Client: The target is Immunity protein 30 domain-containing protein, from bacteria.

Target sequence: MSKEFDIYYGEEEFKTVDGGIEDIQAVLMGEDIHAKERLLFYLDWYMDPYYNKDLSVIKEPLKELLQKIVITDNDTDIIEEAIHLLESYTDGPYAILETNKDNISKEFQHKIFYLLSDNI

Starting binder: NPAPLEDPPVQAHIRRAADHLRRVKRRFGNVDGFIELYREQFREKGYSEEEVEYLAEAIIELMEQLQ

Predicted starting complex, target first:
Amino acid sequence: MSKEFDIYYGEEEFKTVDGGIEDIQAVLMGEDIHAKERLLFYLDWYMDPYYNKDLSVIKEPLKELLQKIVITDNDTDIIEEAIHLLESYTDGPYAILETNKDNISKEFQHKIFYLLSDNI
Amino acid sequence: NPAPLEDPPVQAHIRRAADHLRRVKRRFGNVDGFIELYREQFREKGYSEEEVEYLAEAIIELMEQLQ
């Protein structure tokens, strides 16, 4: 059976990323938890340096958005994936996290202190 | 020509992909959509369809070991 009939997984996410940082922000800061988590897991694939995609336009704004998720989101799986992306594909400094340490969920504070201590 | 399947960068990518799919499966219950993204990436790298299938199976097998 053709993939076109079964699943277009990644199609919406591809269009969002192709639309640029404003489209990414609308999803990641939005209220649709399903769309948000799908985009975060898509970005884990998308940002893999093995395939040498050019991230130069979106990487710094995306780094800011990921930090905002960590300090504002209530879903632990969303926060965990955002931290994973920051650890895996970005470098410090992380000014938004440093300024807003008190807003970080207690269960992630040790991971964030680790992340911050490596990137003064 | 793409790198041999045993090259360290290819093996490292398989490990990262397997861990990614382990997390996908934990959250979404299956990996169907994401494994197709990896197959597409391997095709873009120039692997044959036989090599693409081998690589996809290696990722799935490792993901299952990580469960």

Consultant: All structures and binding changes here are computed predictions, not measurements.

Client: The first mutant combines p.Asp32Phe, p.Phe34Tyr and p.Leu37Val in the binder's second helix. Asp32 has no stable contact, Phe34 touches target Phe41 and Tyr42, and Leu37 touches target Tyr42 and Trp45. True or false: predicted binding changes very little.

Consultant: False; predicted binding deteriorates sharply. Tyr34 hydrogen-bonds to the target's Tyr42 backbone but leaves Phe41, while Val37 loses Tyr42. Poorer coverage of these rings may be responsible.

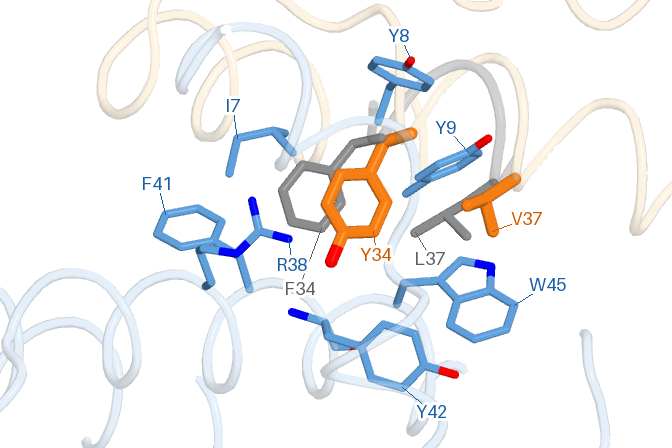
p.Phe34Tyr and p.Leu37Val near target Phe41, Tyr42 and Trp45, with old side chains gray, new ones orange and target residues blue. Here and below, any dashes link polar atoms that lie close in one sampled model; the text counts only contacts that most of the models share.

Client: In the first helix, His13 hydrogen-bonds to target Asp48 and Tyr51 and touches Tyr50. Would p.His13Leu be expected to raise or lower binding?

Consultant: Neither; predicted binding is about unchanged. Leucine keeps only Tyr50, so those hydrogen bonds seem dispensable. The parent stays.

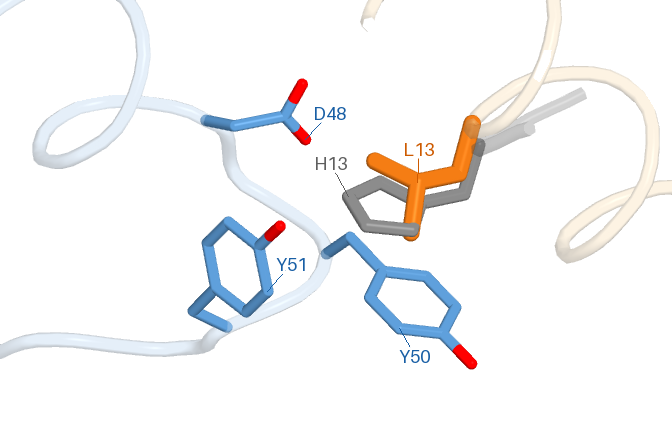
p.His13Leu near target Asp48, Tyr50 and Tyr51.

Client: Binder Val24 and Phe28 touch target Phe41, Gln41 touches target Trp45 and Tyr51, and loop residue Tyr47 grazes target Tyr50. Does combining p.Val24Ala, p.Phe28Tyr, p.Gln41Asp and p.Tyr47Ile leave less predicted affinity?

Consultant: Yes, far less is predicted. No reliable bound arrangement emerges, so there are no contacts to explain why.

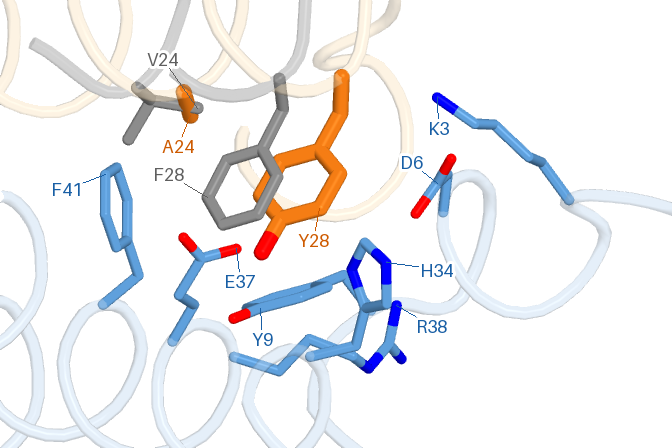
p.Phe28Tyr and p.Val24Ala near target Glu37, Arg38 and Phe41.

Client: Binder Tyr38, like Gln41, rests against target Trp45. With p.Tyr38Phe, p.Gln41Asn and p.Tyr47Trp, would the binder be expected to hold more firmly?

Consultant: No, much less firmly, the prediction says. Its placement is again too uncertain to single out a cause.

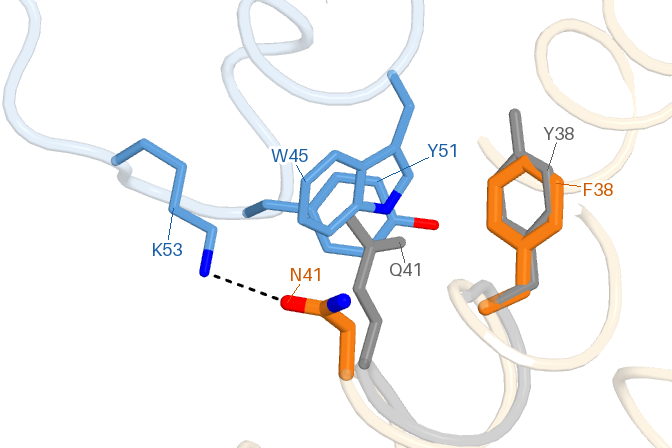
p.Gln41Asn and p.Tyr38Phe near target Trp45 and Tyr51.

Client: Binder His20 touches target Asp44 and Trp45 and hydrogen-bonds to Phe41's backbone. Arg26 pairs with target Glu80, and Glu36 has no lasting partner. True or false: p.His20Gln, p.Arg26Tyr and p.Glu36Asp change computed binding very little.

Consultant: True, as modelled, so the parent stays. Gln20 keeps its packing and hydrogen-bonds to Asp44 instead. Tyr26 gives up the salt bridge, which appears nonessential.

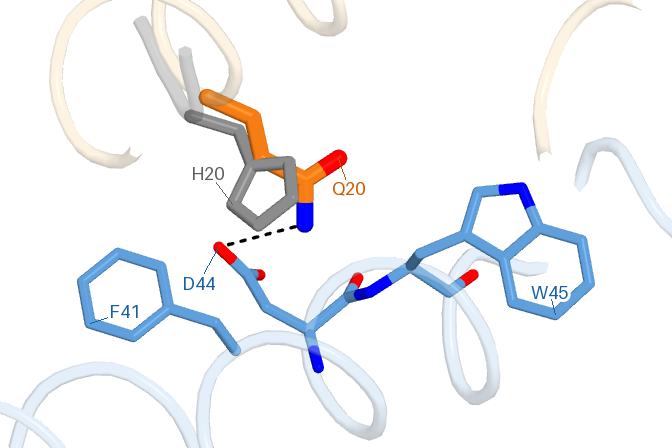
p.His20Gln near target Phe41, Asp44 and Trp45.

Client: Binder Arg23 forms salt bridges with target Asp44 and Glu81, and Phe28 lies against target Glu37, Arg38 and Phe41. Would p.Arg23Met, p.Phe28Arg and p.Leu37Ile be expected to raise or lower binding?

Consultant: Lower it greatly, the prediction suggests. Met23 cannot form salt bridges, Arg28 pairs with Glu37 but abandons Phe41, and Ile37 loses target Tyr42. Any of these could contribute.

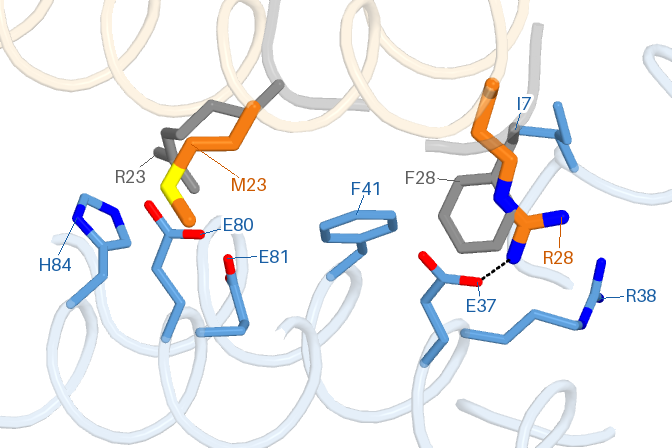
p.Arg23Met and p.Phe28Arg near target Glu37, Phe41 and Glu81.

Client: Ser48, in a binder loop, has no stable target contact. Does the p.Ser48Thr mutant retain less modelled affinity?

Consultant: No, it is predicted to hold more, and becomes the parent. Thr48 makes no stable contact either. Binder Gln41 gains target Tyr50 and His13 loses Tyr51, but neither clearly explains the improvement.

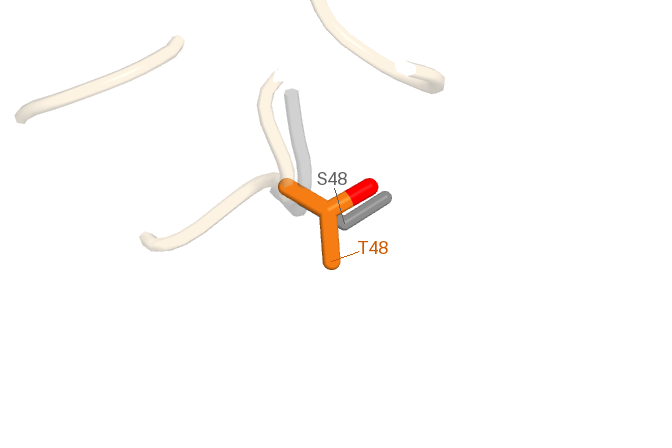
p.Ser48Thr, with no target residue close enough to draw.

Client: Binder Arg16 pairs with target Asp48, and Arg27 with target Glu37, Asp75 and Asp77. Phe28 and Leu37 cover aromatic rings. Would p.Arg16Leu, p.Arg27Gly, p.Phe28Arg and p.Leu37Ala give a firmer predicted hold?

Consultant: No, a far weaker one is expected, with no dependable pose. Removing salt bridges and hydrophobic packing together may be too much, and glycine can destabilize a helix.

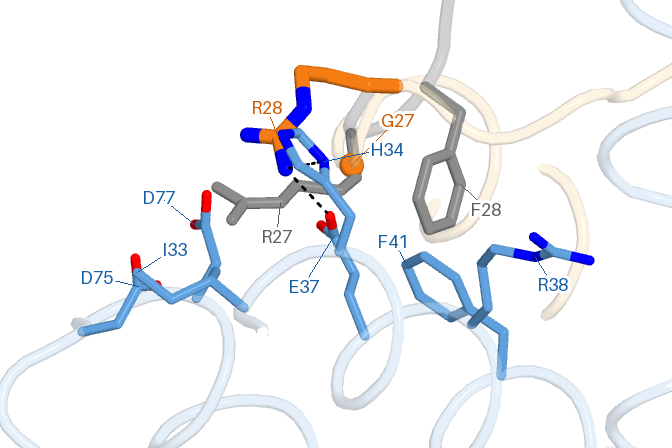
p.Arg27Gly and p.Phe28Arg near target Glu37, Phe41 and Asp77.

Client: Binder Arg26 pairs with target Glu80, Phe34 now touches target Tyr9 and Phe41, and Tyr38 meets Trp45. True or false: p.Arg26Lys, p.Phe34Ile and p.Tyr38Lys change predicted binding very little.

Consultant: False; computed binding falls steeply and the binder shifts. Lys26 loses its partner, Ile34 moves to target Tyr8, and Lys38 hydrogen-bonds to target Tyr51. Lost packing on Phe41 and Trp45 plausibly matters.

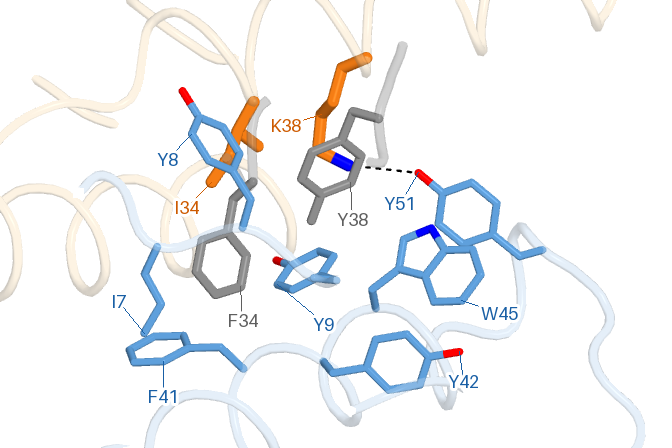
p.Phe34Ile and p.Tyr38Lys near target Tyr8, Phe41, Trp45 and Tyr51.

Client: Binder His13 and His20 hydrogen-bond to target Asp48 and Phe41's backbone respectively, while Phe28 and Phe34 both touch Phe41. Would p.His13Leu, p.His20Leu, p.Phe28Leu and p.Phe34Met be expected to raise or lower binding?

Consultant: Raise it, as modelled, making this the parent. Leu13 meets target Tyr50 and Tyr51, Leu28 keeps Phe41, and both Leu20 and Met34 span Phe41 and Trp45. Flexible nonpolar side chains may suit this aromatic surface, though no single mutation can take the credit.

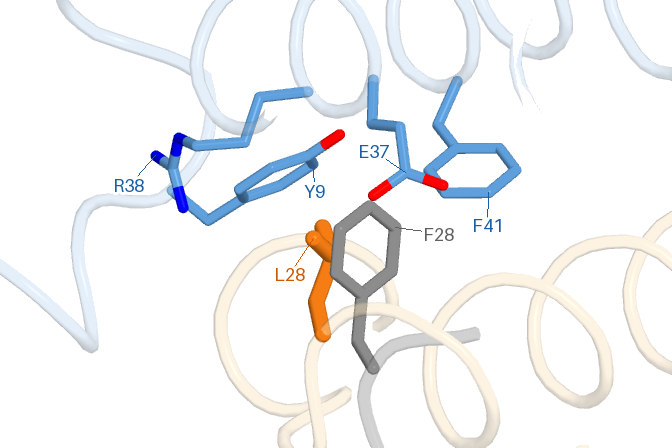
p.Phe28Leu near target Glu37, Arg38 and Phe41.

Client: Binder Leu13 touches target Tyr50 and Tyr51, Arg23 bonds to Asp44, Glu81 and His84, Leu37 covers Tyr42 and Trp45, and Tyr47 skims Tyr50. Do p.Leu13Arg, p.Arg23Lys, p.Leu37Val and p.Tyr47Phe leave less computed affinity?

Consultant: Yes, less is predicted. Arg13 gains a salt bridge to target Asp48, but Lys23 loses Asp44 and His84, and Val37 loses Tyr42. Lysine probably cannot bridge as many partners as arginine's broad tip.

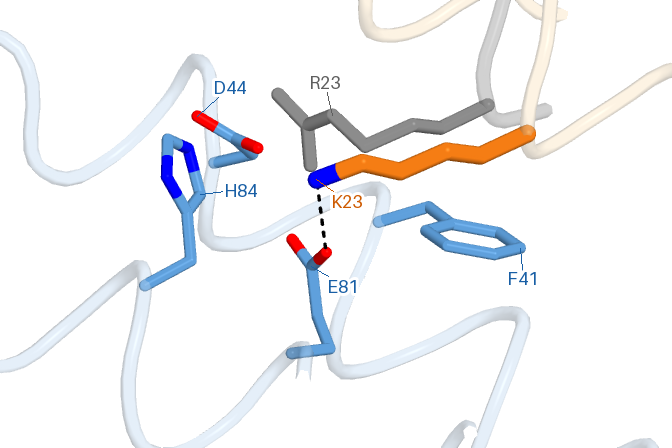
p.Arg23Lys near target Phe41, Asp44, Glu81 and His84.

Client: With p.Leu37Ser alone, replacing that contact with target Tyr42 and Trp45, would the binder be expected to hold more firmly?

Consultant: No, less firmly in the prediction. The binder shifts, Ser37 only brushes target Asp6, Tyr8 and Tyr9, and binder Met34 slips off Phe41 and Trp45. Leucine's nonpolar bulk apparently helps seat the second helix.

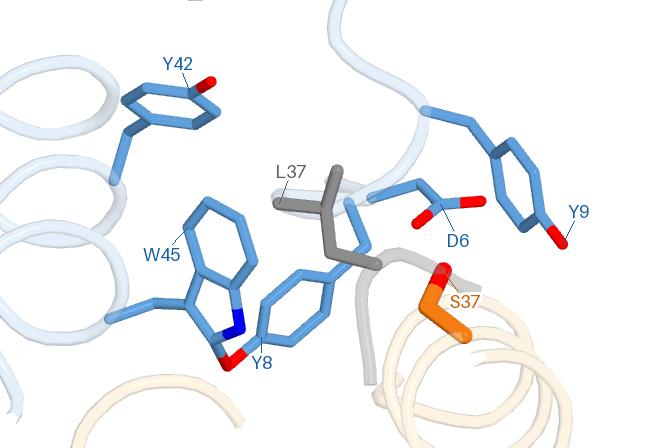
p.Leu37Ser near target Tyr9, Tyr42 and Trp45.

Client: Binder Leu20 sits against target Phe41, Asp44 and Trp45. True or false: p.Leu20Lys changes modelled binding very little.

Consultant: False; predicted binding deteriorates badly. Lys20 gains a salt bridge and backbone hydrogen bond with Asp44, yet loses Phe41. Since neutral histidine and glutamine are tolerated here, the likely problem is burying a charge beside aromatic rings.

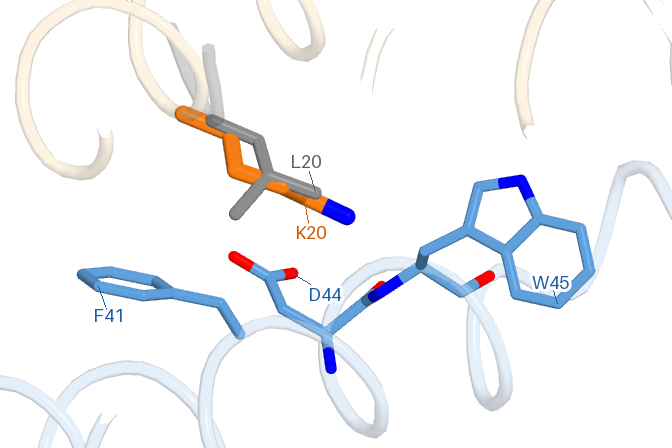
p.Leu20Lys near target Phe41, Asp44 and Trp45.

Client: Binder Leu20 and Leu28 both touch target Phe41, while Asp19 and Tyr47 just reach His84 and Tyr50. Would p.Asp19Asn, p.Leu20Ala, p.Leu28Asp and p.Tyr47Glu be expected to raise or lower binding?

Consultant: Lower it substantially, according to the prediction. The binder moves, Ala20 hardly reaches the target, and Asp28 loses contact. Glu47 hydrogen-bonds to Tyr50, but that presumably cannot make up for uncovering Phe41.

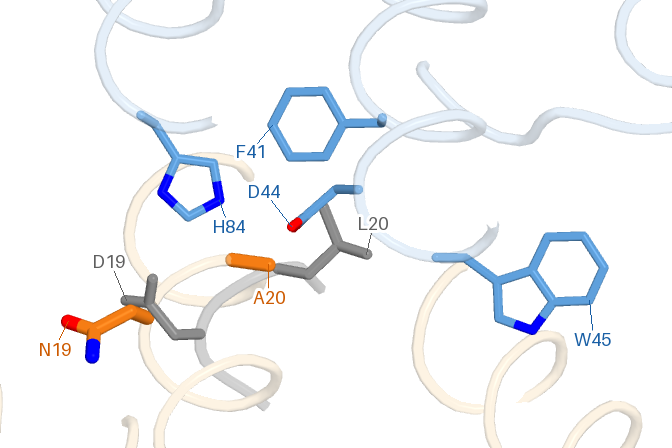
p.Leu20Ala and p.Asp19Asn near target Phe41, Asp44 and His84.

Client: Binder Pro9 grazes target Tyr50, Val24 touches Phe41, and Tyr38 and Gln41 meet Trp45 and Tyr51. Does the mutant with p.Pro9Thr, p.Val24Trp, p.Tyr38Met and p.Gln41Tyr retain less predicted affinity?

Consultant: Yes, far less, as computed. Trp24 adds contacts with target Glu37, Leu40, Asp44 and Glu81, but binder Arg23 and Arg27 lose Phe41. The large ring may crowd its neighbours.

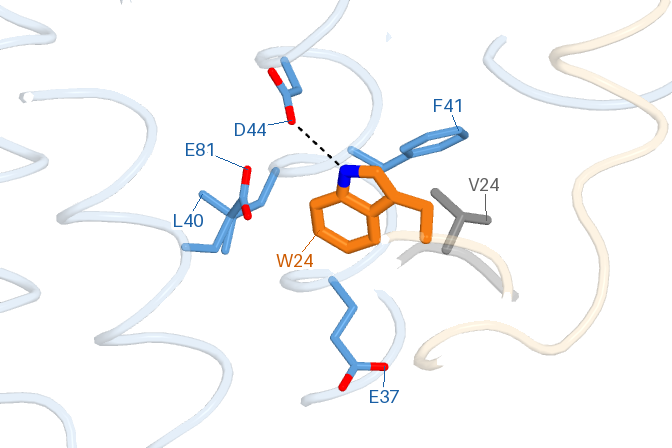
p.Val24Trp near target Glu37, Leu40, Phe41, Asp44 and Glu81.

Client: Binder Arg27 touches target Glu37 and Phe41 and pairs with Asp77, while Tyr38 and Gln41 lie against Trp45 and Tyr51. Would p.Arg27Thr, p.Tyr38His and p.Gln41Ser be expected to give a firmer hold?

Consultant: Yes, a firmer one is predicted, and this becomes the parent. Thr27 keeps the packing without the salt bridge, His38 stays on Trp45, and Ser41 hydrogen-bonds to Trp45. Binder Arg26 also regains target Glu80. Smaller side chains may fit more snugly, though their individual effects are unknown.

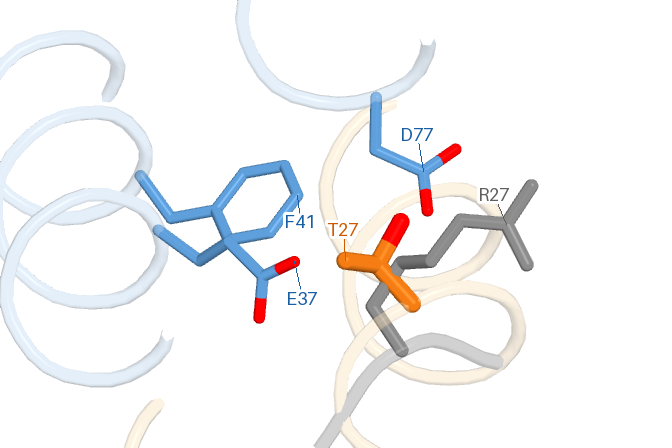
p.Arg27Thr near target Glu37, Phe41 and Asp77.

Client: Binder Leu13 and Leu20 cover target aromatics, Arg26 pairs with Glu80, and loop residue Asn30 hydrogen-bonds to target Asp6. True or false: p.Leu13Trp, p.Leu20Phe, p.Arg26Lys and p.Asn30Gln change predicted binding very little.

Consultant: False; modelled binding drops sharply. Trp13 and Phe20 keep their partners, while Lys26 loses its salt bridge and Gln30 its hydrogen bond. The larger rings may fit poorly, but the contacts do not settle it.

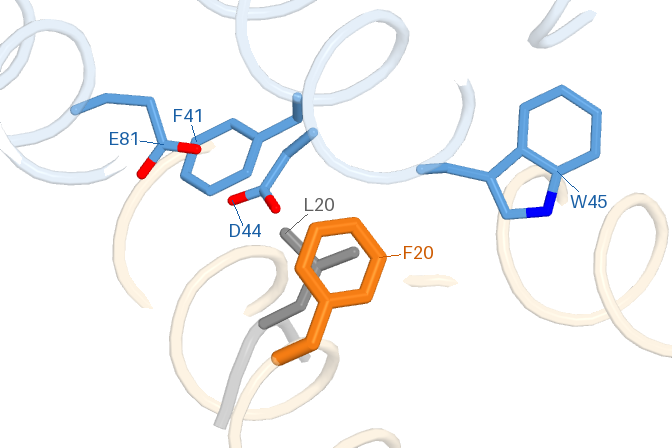
p.Leu20Phe near target Phe41, Asp44 and Trp45.

Client: Which design is best overall, and what does this target want?

Consultant: The best carries p.His13Leu, p.His20Leu, p.Arg27Thr, p.Phe28Leu, p.Phe34Met, p.Tyr38His, p.Gln41Ser and p.Ser48Thr, and is predicted to bind far better than the start.

Final binder: NPAPLEDPPVQALIRRAADLLRRVKRTLGNVDGMIELHRESFREKGYTEEEVEYLAEAIIELMEQLQ

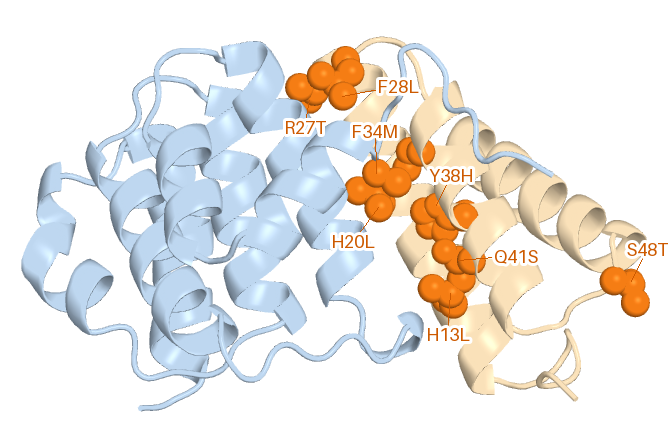
The final complex, with the target pale blue, the binder pale orange and side chains that differ from the start as orange spheres.

The predictions favor covering target Phe41, Tyr42 and Trp45 with moderately sized nonpolar side chains: binder Leu20, Val24, Leu28, Met34 and Leu37. Compact polar His38 and Ser41 suit Trp45, and position 13 accepts leucine or histidine beside target Tyr50 and Tyr51. The best design keeps Arg16 against target Asp48 and Arg23 against Asp44 and Glu81, while position 27 needs no charge. Threonine is favored at 48, for unclear reasons.

The clearest things to avoid are lysine at 20 and serine at 37. Other replacements for Leu37, charges at 28 and large rings at 20 or 24 also fare poorly, though only ever alongside other mutations. A new salt bridge is not expected to repay lost packing on the target's aromatic rings.